# Mutating a nanobody against 2-C-methyl-D-erythritol 2,4-cyclodiphosphate synthase

The target, 2-C-methyl-D-erythritol 2,4-cyclodiphosphate synthase from a Chlamydiota bacterium: MPMEDKQNEYVYITGFGEDSHQFKNDTSGCIIAGHPFLDTPSFDADSDGDVAYHALCQAITSVTHVPILGKVAIELCKEKGVKDSRVFVAEALKTLKNMKIVHCVVSLTAQKPRLQPQEVRMRQNIAKTLQIDIEQVGMVFTTGNSMCFASQGKGVTCRAVVTFLKKL

The starting nanobody, numbered sequentially rather than by an antibody scheme: QVQLQESGGGLVQPGGSLRLSCAASGSIASYLLVGWYRQPPGKQREWVATIVNFGGTTYADSVKGRFAISRDNAKNTVYLQMNDLKPEDTAVYYCNAYNLLTDSWGQGTQVTVSS

Co-folded model of the target and the binder:
Amino acid sequence: MPMEDKQNEYVYITGFGEDSHQFKNDTSGCIIAGHPFLDTPSFDADSDGDVAYHALCQAITSVTHVPILGKVAIELCKEKGVKDSRVFVAEALKTLKNMKIVHCVVSLTAQKPRLQPQEVRMRQNIAKTLQIDIEQVGMVFTTGNSMCFASQGKGVTCRAVVTFLKKL
Amino acid sequence: QVQLQESGGGLVQPGGSLRLSCAASGSIASYLLVGWYRQPPGKQREWVATIVNFGGTTYADSVKGRFAISRDNAKNTVYLQMNDLKPEDTAVYYCNAYNLLTDSWGQGTQVTVSS
């Protein structure tokens, strides 16, 4: 490939992230992709435990190499009273340099709650949080056929793939 | 960096109210988190309340239901309404603005709750 065209070149790059949270033994509700599920146990987490936003944050980190989840996120929760996982995504978005999100897919594995009836609302929430259009957000739902703890009702696992357009 | 200046502190009797203000020298709307912290006499600074840029508020258990944080972006000001004040609320109160691993702190304002 000719190197002389570098200033006008773009590449697509892929970020990948995942996160899982166990349910507590209660019925106080959980939040997944910004949507409250009221007849479901809460997550065992320092934040709201929103696995979709956590996976998206990790997908961004996988291309920026600026870690947000982990020590920084724990400090935000414990020292600044952060509970809303949109804060972690907002911090991750500010680390993007010469690139923008053009698409994402969020894959959720859960036996409970029933996720598919809320797909459009979850896609709207994700699109707003990532500052993209709803058509740039795909979702996949699976039970995992009882092959993992999430598919056995013990919690929820999320995997996220994010496509970026990066200017060279 | 935003520069922050707290005001509205003072001496108040138990059960009374005060409203603290935190005025910013720059645009506070660009900061993701703005919060109030306090340092009681002889103790470490502790978190009191946080307001997130996109709207949510959180409170320490010791002040929940008595204190309310709010912001006015047009005035570049954040407020802490403190009601039903108790002697244990006596502290220097600090405003903090946080964005992208960076903190900006005010100089503090003294609140004393005493009969």

All structures and binding outcomes here are computed predictions, not measurements.

1. The first variant carries Phe54→Gln in CDR2, and it is predicted to bind far more loosely than the starting nanobody, our initial reference. Phe54 lies against target Arg86 and Val87, whereas the glutamine variant cannot be placed reliably. A flexible, polar amide is probably a poor substitute for that broad nonpolar ring.

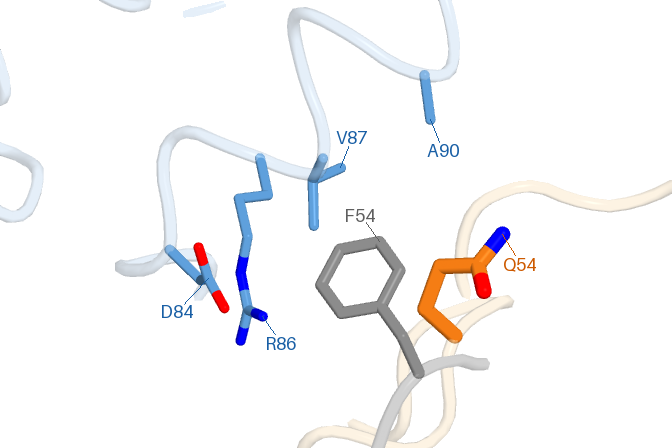
Phe54→Gln, with the old side chain gray, the new one orange, and target Asp84, Arg86, Val87 and Ala90 blue. Here and below, any dashes link polar atoms that lie close in one sampled model; the description keeps to bonds found in a majority of the models.

2. Predicted affinity after Leu101→His stands about level with that of the reference. Both side chains reach from CDR3 to target Val72, so this contact does not seem to require leucine. The reference is unchanged.

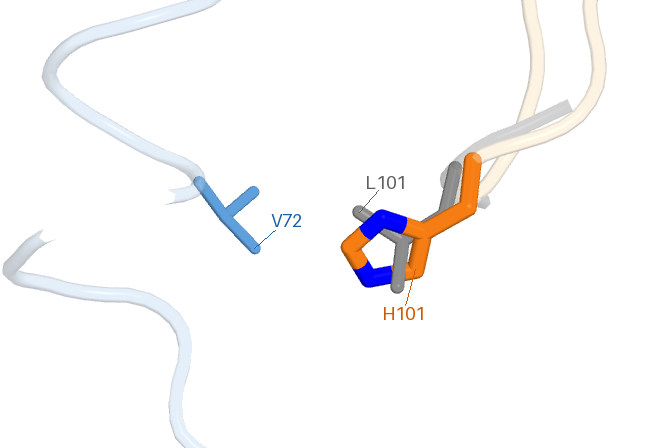
Leu101→His beside target Val72.

3. Introducing Leu32→Ile/Leu33→Tyr into CDR1 severely impairs predicted binding. Leu32 ordinarily meets target Val87, Ala90 and Glu91, while Leu33 sits among target Lys80, Val82 and Val87. The variant has no dependable binding orientation. Tyrosine may be too bulky here, but its effect cannot be separated from the isoleucine's.

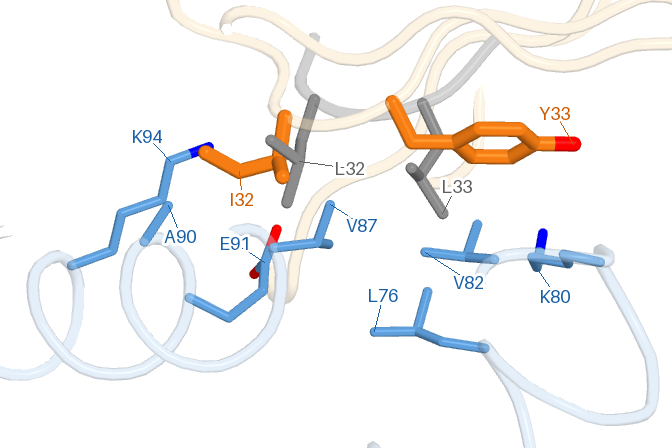
Leu32→Ile/Leu33→Tyr with target Lys80, Val82, Val87, Ala90 and Glu91.

4. With Phe54→Tyr/Leu101→Ser, the nanobody is modelled as a much looser binder than the reference. One mutation adds a hydroxyl to the ring beside target Arg86 and Val87, and the other shortens the side chain that reaches target Val72. Either could disturb nonpolar packing, but the complex is too uncertain to show new contacts.

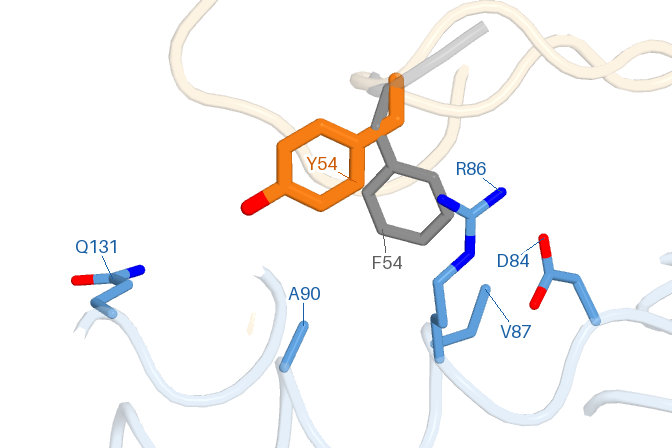
Phe54→Tyr, superimposed on the reference pose, near target Arg86, Val87 and Ala90.

5. Computed affinity after Asn99→Asp/Asp103→Tyr falls far below that of the reference. In the reference's CDR3, Asn99 hydrogen-bonds to target Lys94 and Asp103 forms a salt bridge with target Lys80. Tyrosine cannot preserve that charge pair and adds bulk, but with two mutations and no trustworthy structure, the cause stays open.

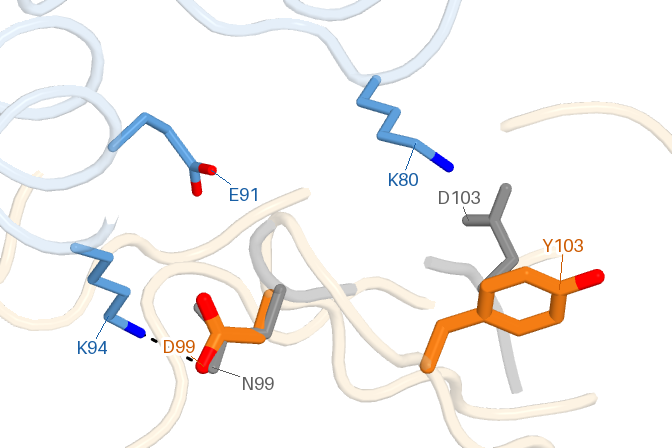
Asn99→Asp/Asp103→Tyr with target Lys80, Glu91 and Lys94.

6. When introduced into CDR3, Leu100→Ile improves predicted binding, and this variant becomes the reference. Leucine leans on target Lys94, whereas isoleucine reaches target Ile68, Val72, Glu91 and Thr95, keeping its backbone hydrogen bond to Glu91. Branching closer to the backbone may suit this partly hydrophobic patch.

The backbone of binder Ser30 also replaces Asn99 as the hydrogen-bond partner of target Lys94. Binder Leu101 leaves target Val72, and Asp103 loses its salt bridge, which therefore appears dispensable.

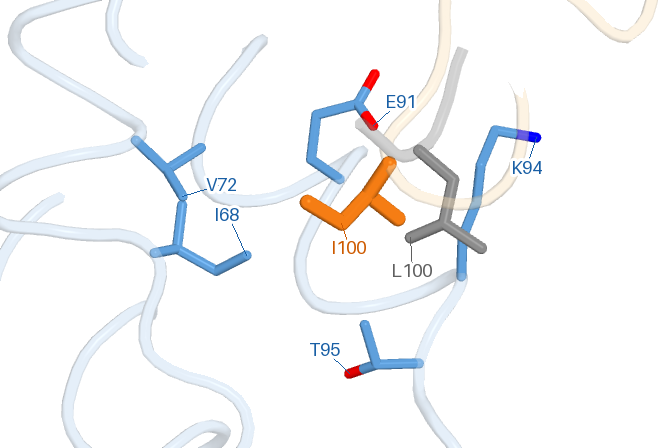
Leu100→Ile among target Ile68, Val72, Glu91, Lys94 and Thr95.

7. The variant with Thr58→Asn/Leu101→Asn is expected to bind far more loosely than the reference. Asn58 hydrogen-bonds to the backbone of target Gly81 just as threonine does, and binder residue 101 only grazes target Lys94 in either form. These contacts do not explain the loss.

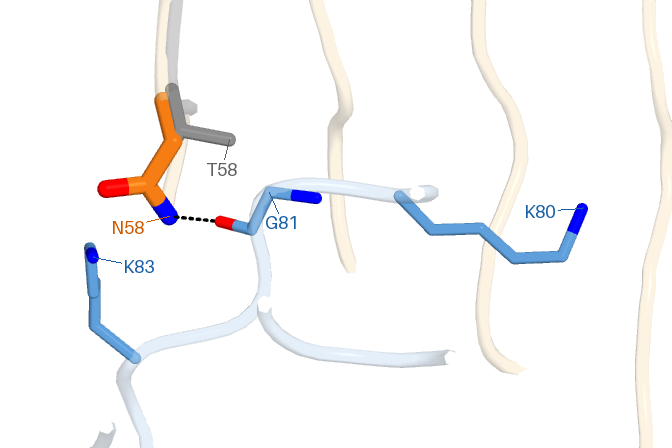
Thr58→Asn beside target Lys80, Gly81 and Lys83.

8. Modelled affinity after Leu33→Phe/Gly56→Ser stands far below that of the reference. Phe33 keeps target Lys80 and Val82 but trades Val87 for Leu76. In CDR3, Ile100 loses target Ile68 and Val72, and Asn99 loses target Lys94, suggesting that the larger ring shifts the binder. A new hydrogen bond from Ser56 to target Asp84 and the return of the binder's Asp103 salt bridge do not compensate.

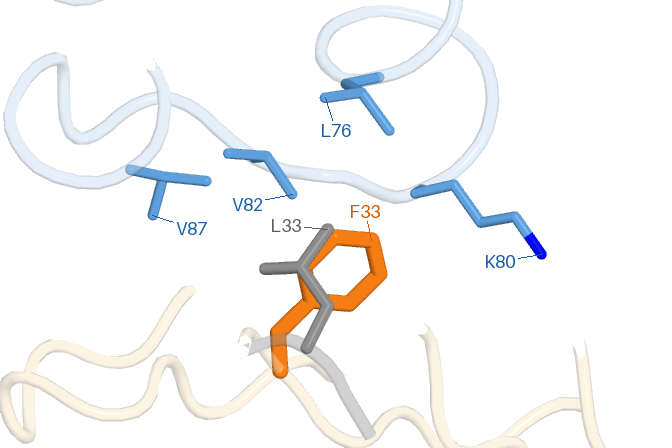
Leu33→Phe among target Leu76, Lys80, Val82 and Val87.

9. Introducing Leu33→Phe/Thr58→Asn greatly impairs predicted binding. The original residues hold neighbouring parts of the target, Leu33 at Lys80, Val82 and Val87, and Thr58 at the Gly81 backbone. With both replaced, no convincing complex emerges, so their separate effects cannot be read.

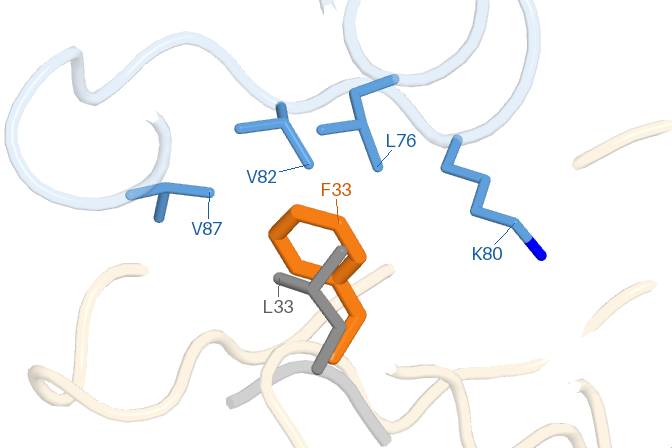
Leu33→Phe with target Leu76, Lys80, Val82 and Val87.

10. With Gly56→Ser/Asn99→Thr, the nanobody is predicted to bind about as tightly as the reference. Serine just brushes target Asp84, where glycine has no lasting contact, and threonine rests on target Lys94 as asparagine does. The interface changes little, and the pair is not carried forward.

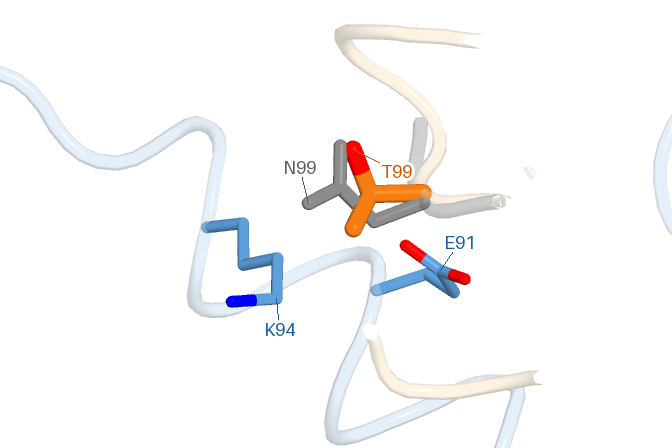
Asn99→Thr beside target Glu91 and Lys94.

11. Computed affinity after Leu33→Phe alone lies far below that of the reference. Leucine's fit against target Lys80, Val82 and Val87 gives way to an unreliable placement of the whole binder. This mutation is thus enough to account for the losses in variants 8 and 9. The site probably has room for leucine but not an aromatic ring, which also fits variant 3.

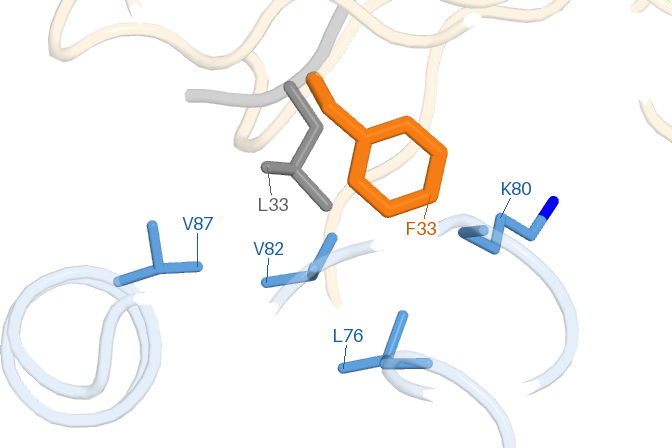
Leu33→Phe near target Leu76, Lys80, Val82 and Val87.

12. Introduced by itself, Thr58→Asn impairs predicted binding. Asparagine still touches target Gly81 but loses the hydrogen bond to its backbone. New framework contacts, from Tyr37 to target Lys80 and from Trp47 to target Glu79, do not make up the difference. Since variant 7 keeps the bond and still fares badly, threonine's compact shape may matter as well as its hydroxyl.

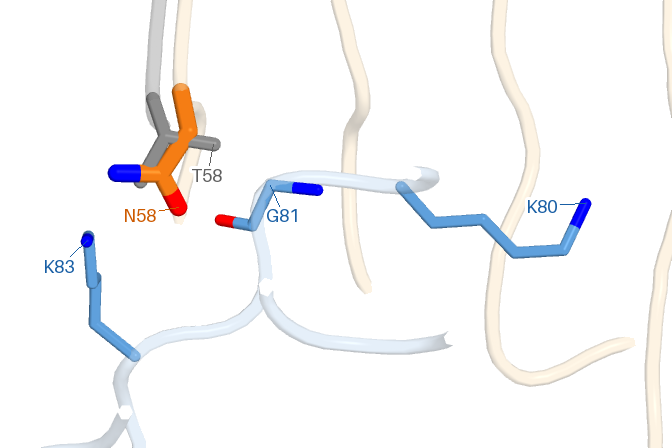
Thr58→Asn with target Lys80, Gly81 and Lys83.

13. The single mutation Phe54→Tyr gives a binder modelled as looser than the reference. The ring stays on target Arg86 but loses Val87, perhaps because accommodating the hydroxyl moves it off the valine. Together with the glutamine result, this suggests a preference for a wholly nonpolar ring.

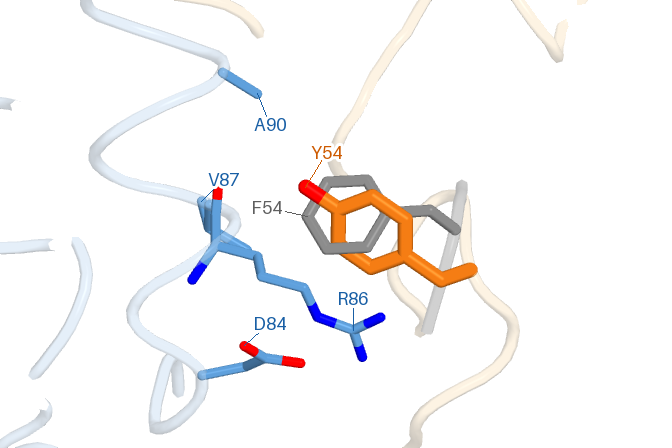
Phe54→Tyr beside target Asp84, Arg86, Val87 and Ala90.

14. Predicted affinity after Val52→Thr/Gly56→Ser stands above that of the reference, and both mutations join Ile100 in the new reference. Threonine, similar in shape to valine, keeps the contact with target Val87. Serine supplies a side chain that glycine lacks, touching target Asp84 and hydrogen-bonding to it. Binder Thr58 also gains target Lys83, while Ile100 loses target Val72.

A hydroxyl is a good partner for a carboxylate, but Ser56 brings no gain in the combination of variant 10, so the credit stays with the pair.

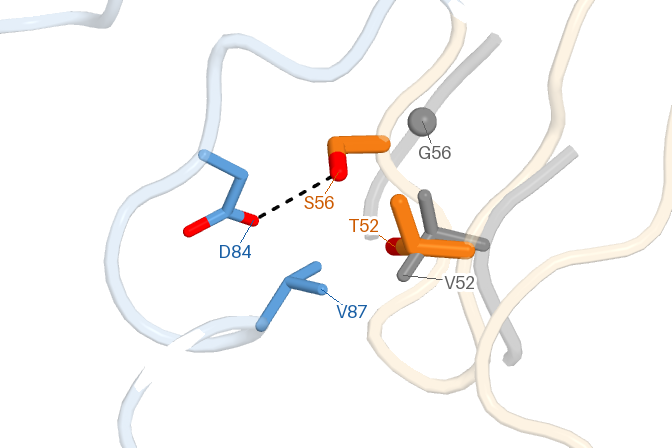
Val52→Thr/Gly56→Ser with target Asp84 and Val87.

15. When introduced into this reference, Thr58→Asn strongly impairs predicted binding. Contacts with target Gly81 and Lys83 survive, but the hydrogen bond to the Gly81 backbone disappears. The penalty exceeds that in variant 12, possibly because a more closely engaged CDR2 has less freedom to adjust.

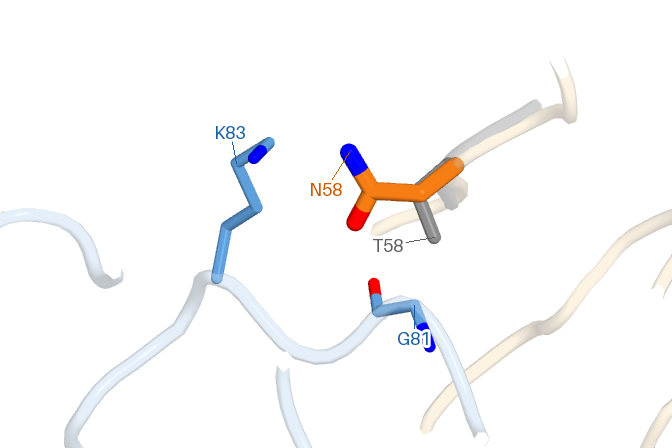
Thr58→Asn beside target Gly81 and Lys83.

16. The variant with Ser56→Asn/Ile100→Lys is expected to bind more loosely than the reference. Asn56 touches target Asp84 without serine's hydrogen bond. Lys100 gives up target Ile68, Glu91 and Thr95 to lie against target Lys94, a like charge, and binder Ser30 loses its bond to that lysine. Either mutation could be responsible.

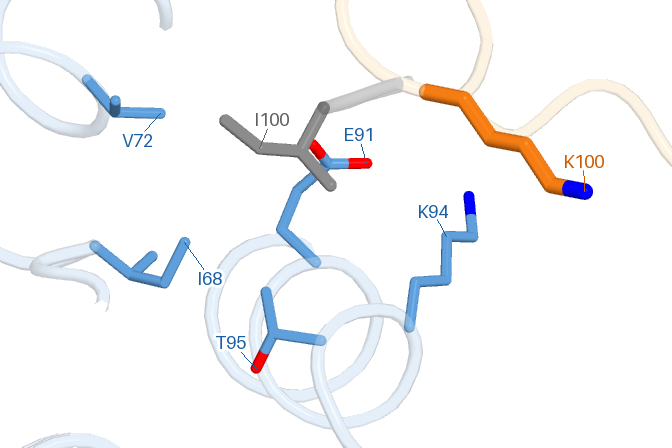
Ile100→Lys among target Ile68, Val72, Glu91, Lys94 and Thr95.

17. Modelled affinity after Asn99→Gly/Ile100→Thr is about level with that of the reference, which stays in place. The old residues lie against target Ile68, Glu91, Lys94 and Thr95, whereas the smaller ones only skim Glu91 and Lys94. The salt bridge from binder Asp103 to target Lys80 returns and may offset this, suggesting that CDR3 has more than one workable arrangement.

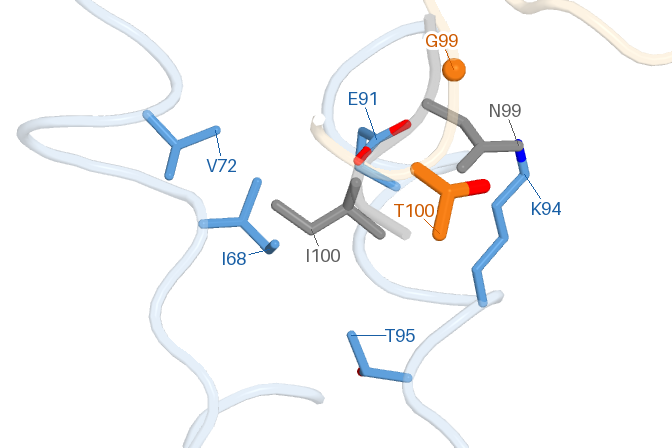
Asn99→Gly/Ile100→Thr with target Ile68, Val72, Glu91, Lys94 and Thr95.

18. Introducing Asn53→Ile/Asn99→Thr improves predicted binding, and both mutations are kept. Binder residue 53 has no persistent target contact before or after. Thr99 only grazes target Glu91 and Lys94, while binder Leu101 takes over Asn99's packing against Lys94. These contacts do not clearly explain the gain, and neither mutation is tested alone.

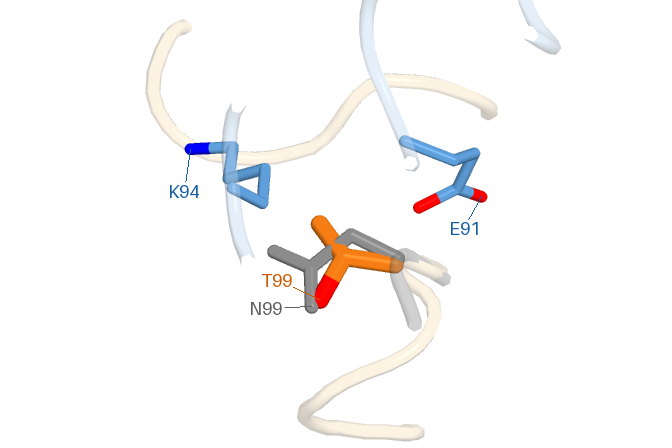
Asn99→Thr near target Glu91 and Lys94.

The best design is variant 18, which carries Val52→Thr/Asn53→Ile/Gly56→Ser/Asn99→Thr/Leu100→Ile. It is predicted to bind far better than the starting nanobody, through a confidently modelled interface.

Its sequence: QVQLQESGGGLVQPGGSLRLSCAASGSIASYLLVGWYRQPPGKQREWVATITIFGSTTYADSVKGRFAISRDNAKNTVYLQMNDLKPEDTAVYYCNAYTILTDSWGQGTQVTVSS

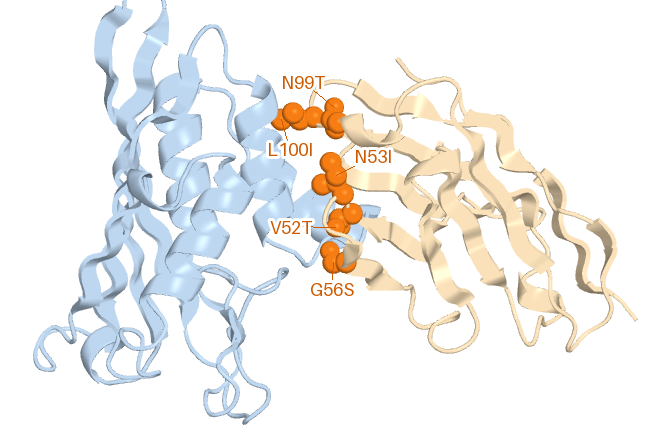
The final complex, with the target pale blue, the binder pale orange and the side chains changed from the start as orange spheres.

The predictions favor a binder that grips the target from Lys80 to Val87 with closely fitting side chains. On the binder, this means aliphatic Leu33 against target Lys80, Val82 and Val87, and nonpolar, aromatic Phe54 against target Arg86, Val87 and Ala90. Small hydroxyl residues supply hydrogen bonds: Thr50 and Thr58 to the target backbone at Lys80 and Gly81, and Ser56, favored together with Thr52, to target Asp84. Binder Trp47 and Tyr98 also touch target Lys80, though like Thr50 they are never varied.

CDR3 appears more tolerant. Isoleucine is favored over leucine at binder position 100, although its only remaining target partner in the final model is Glu91, and Thr99 is favored in combination with Ile53 in CDR2. The predictions argue against aromatic rings at binder position 33, polar groups at 54 and asparagine at 58, and they suggest that an extra hydrogen bond or salt bridge does not rescue a poor fit.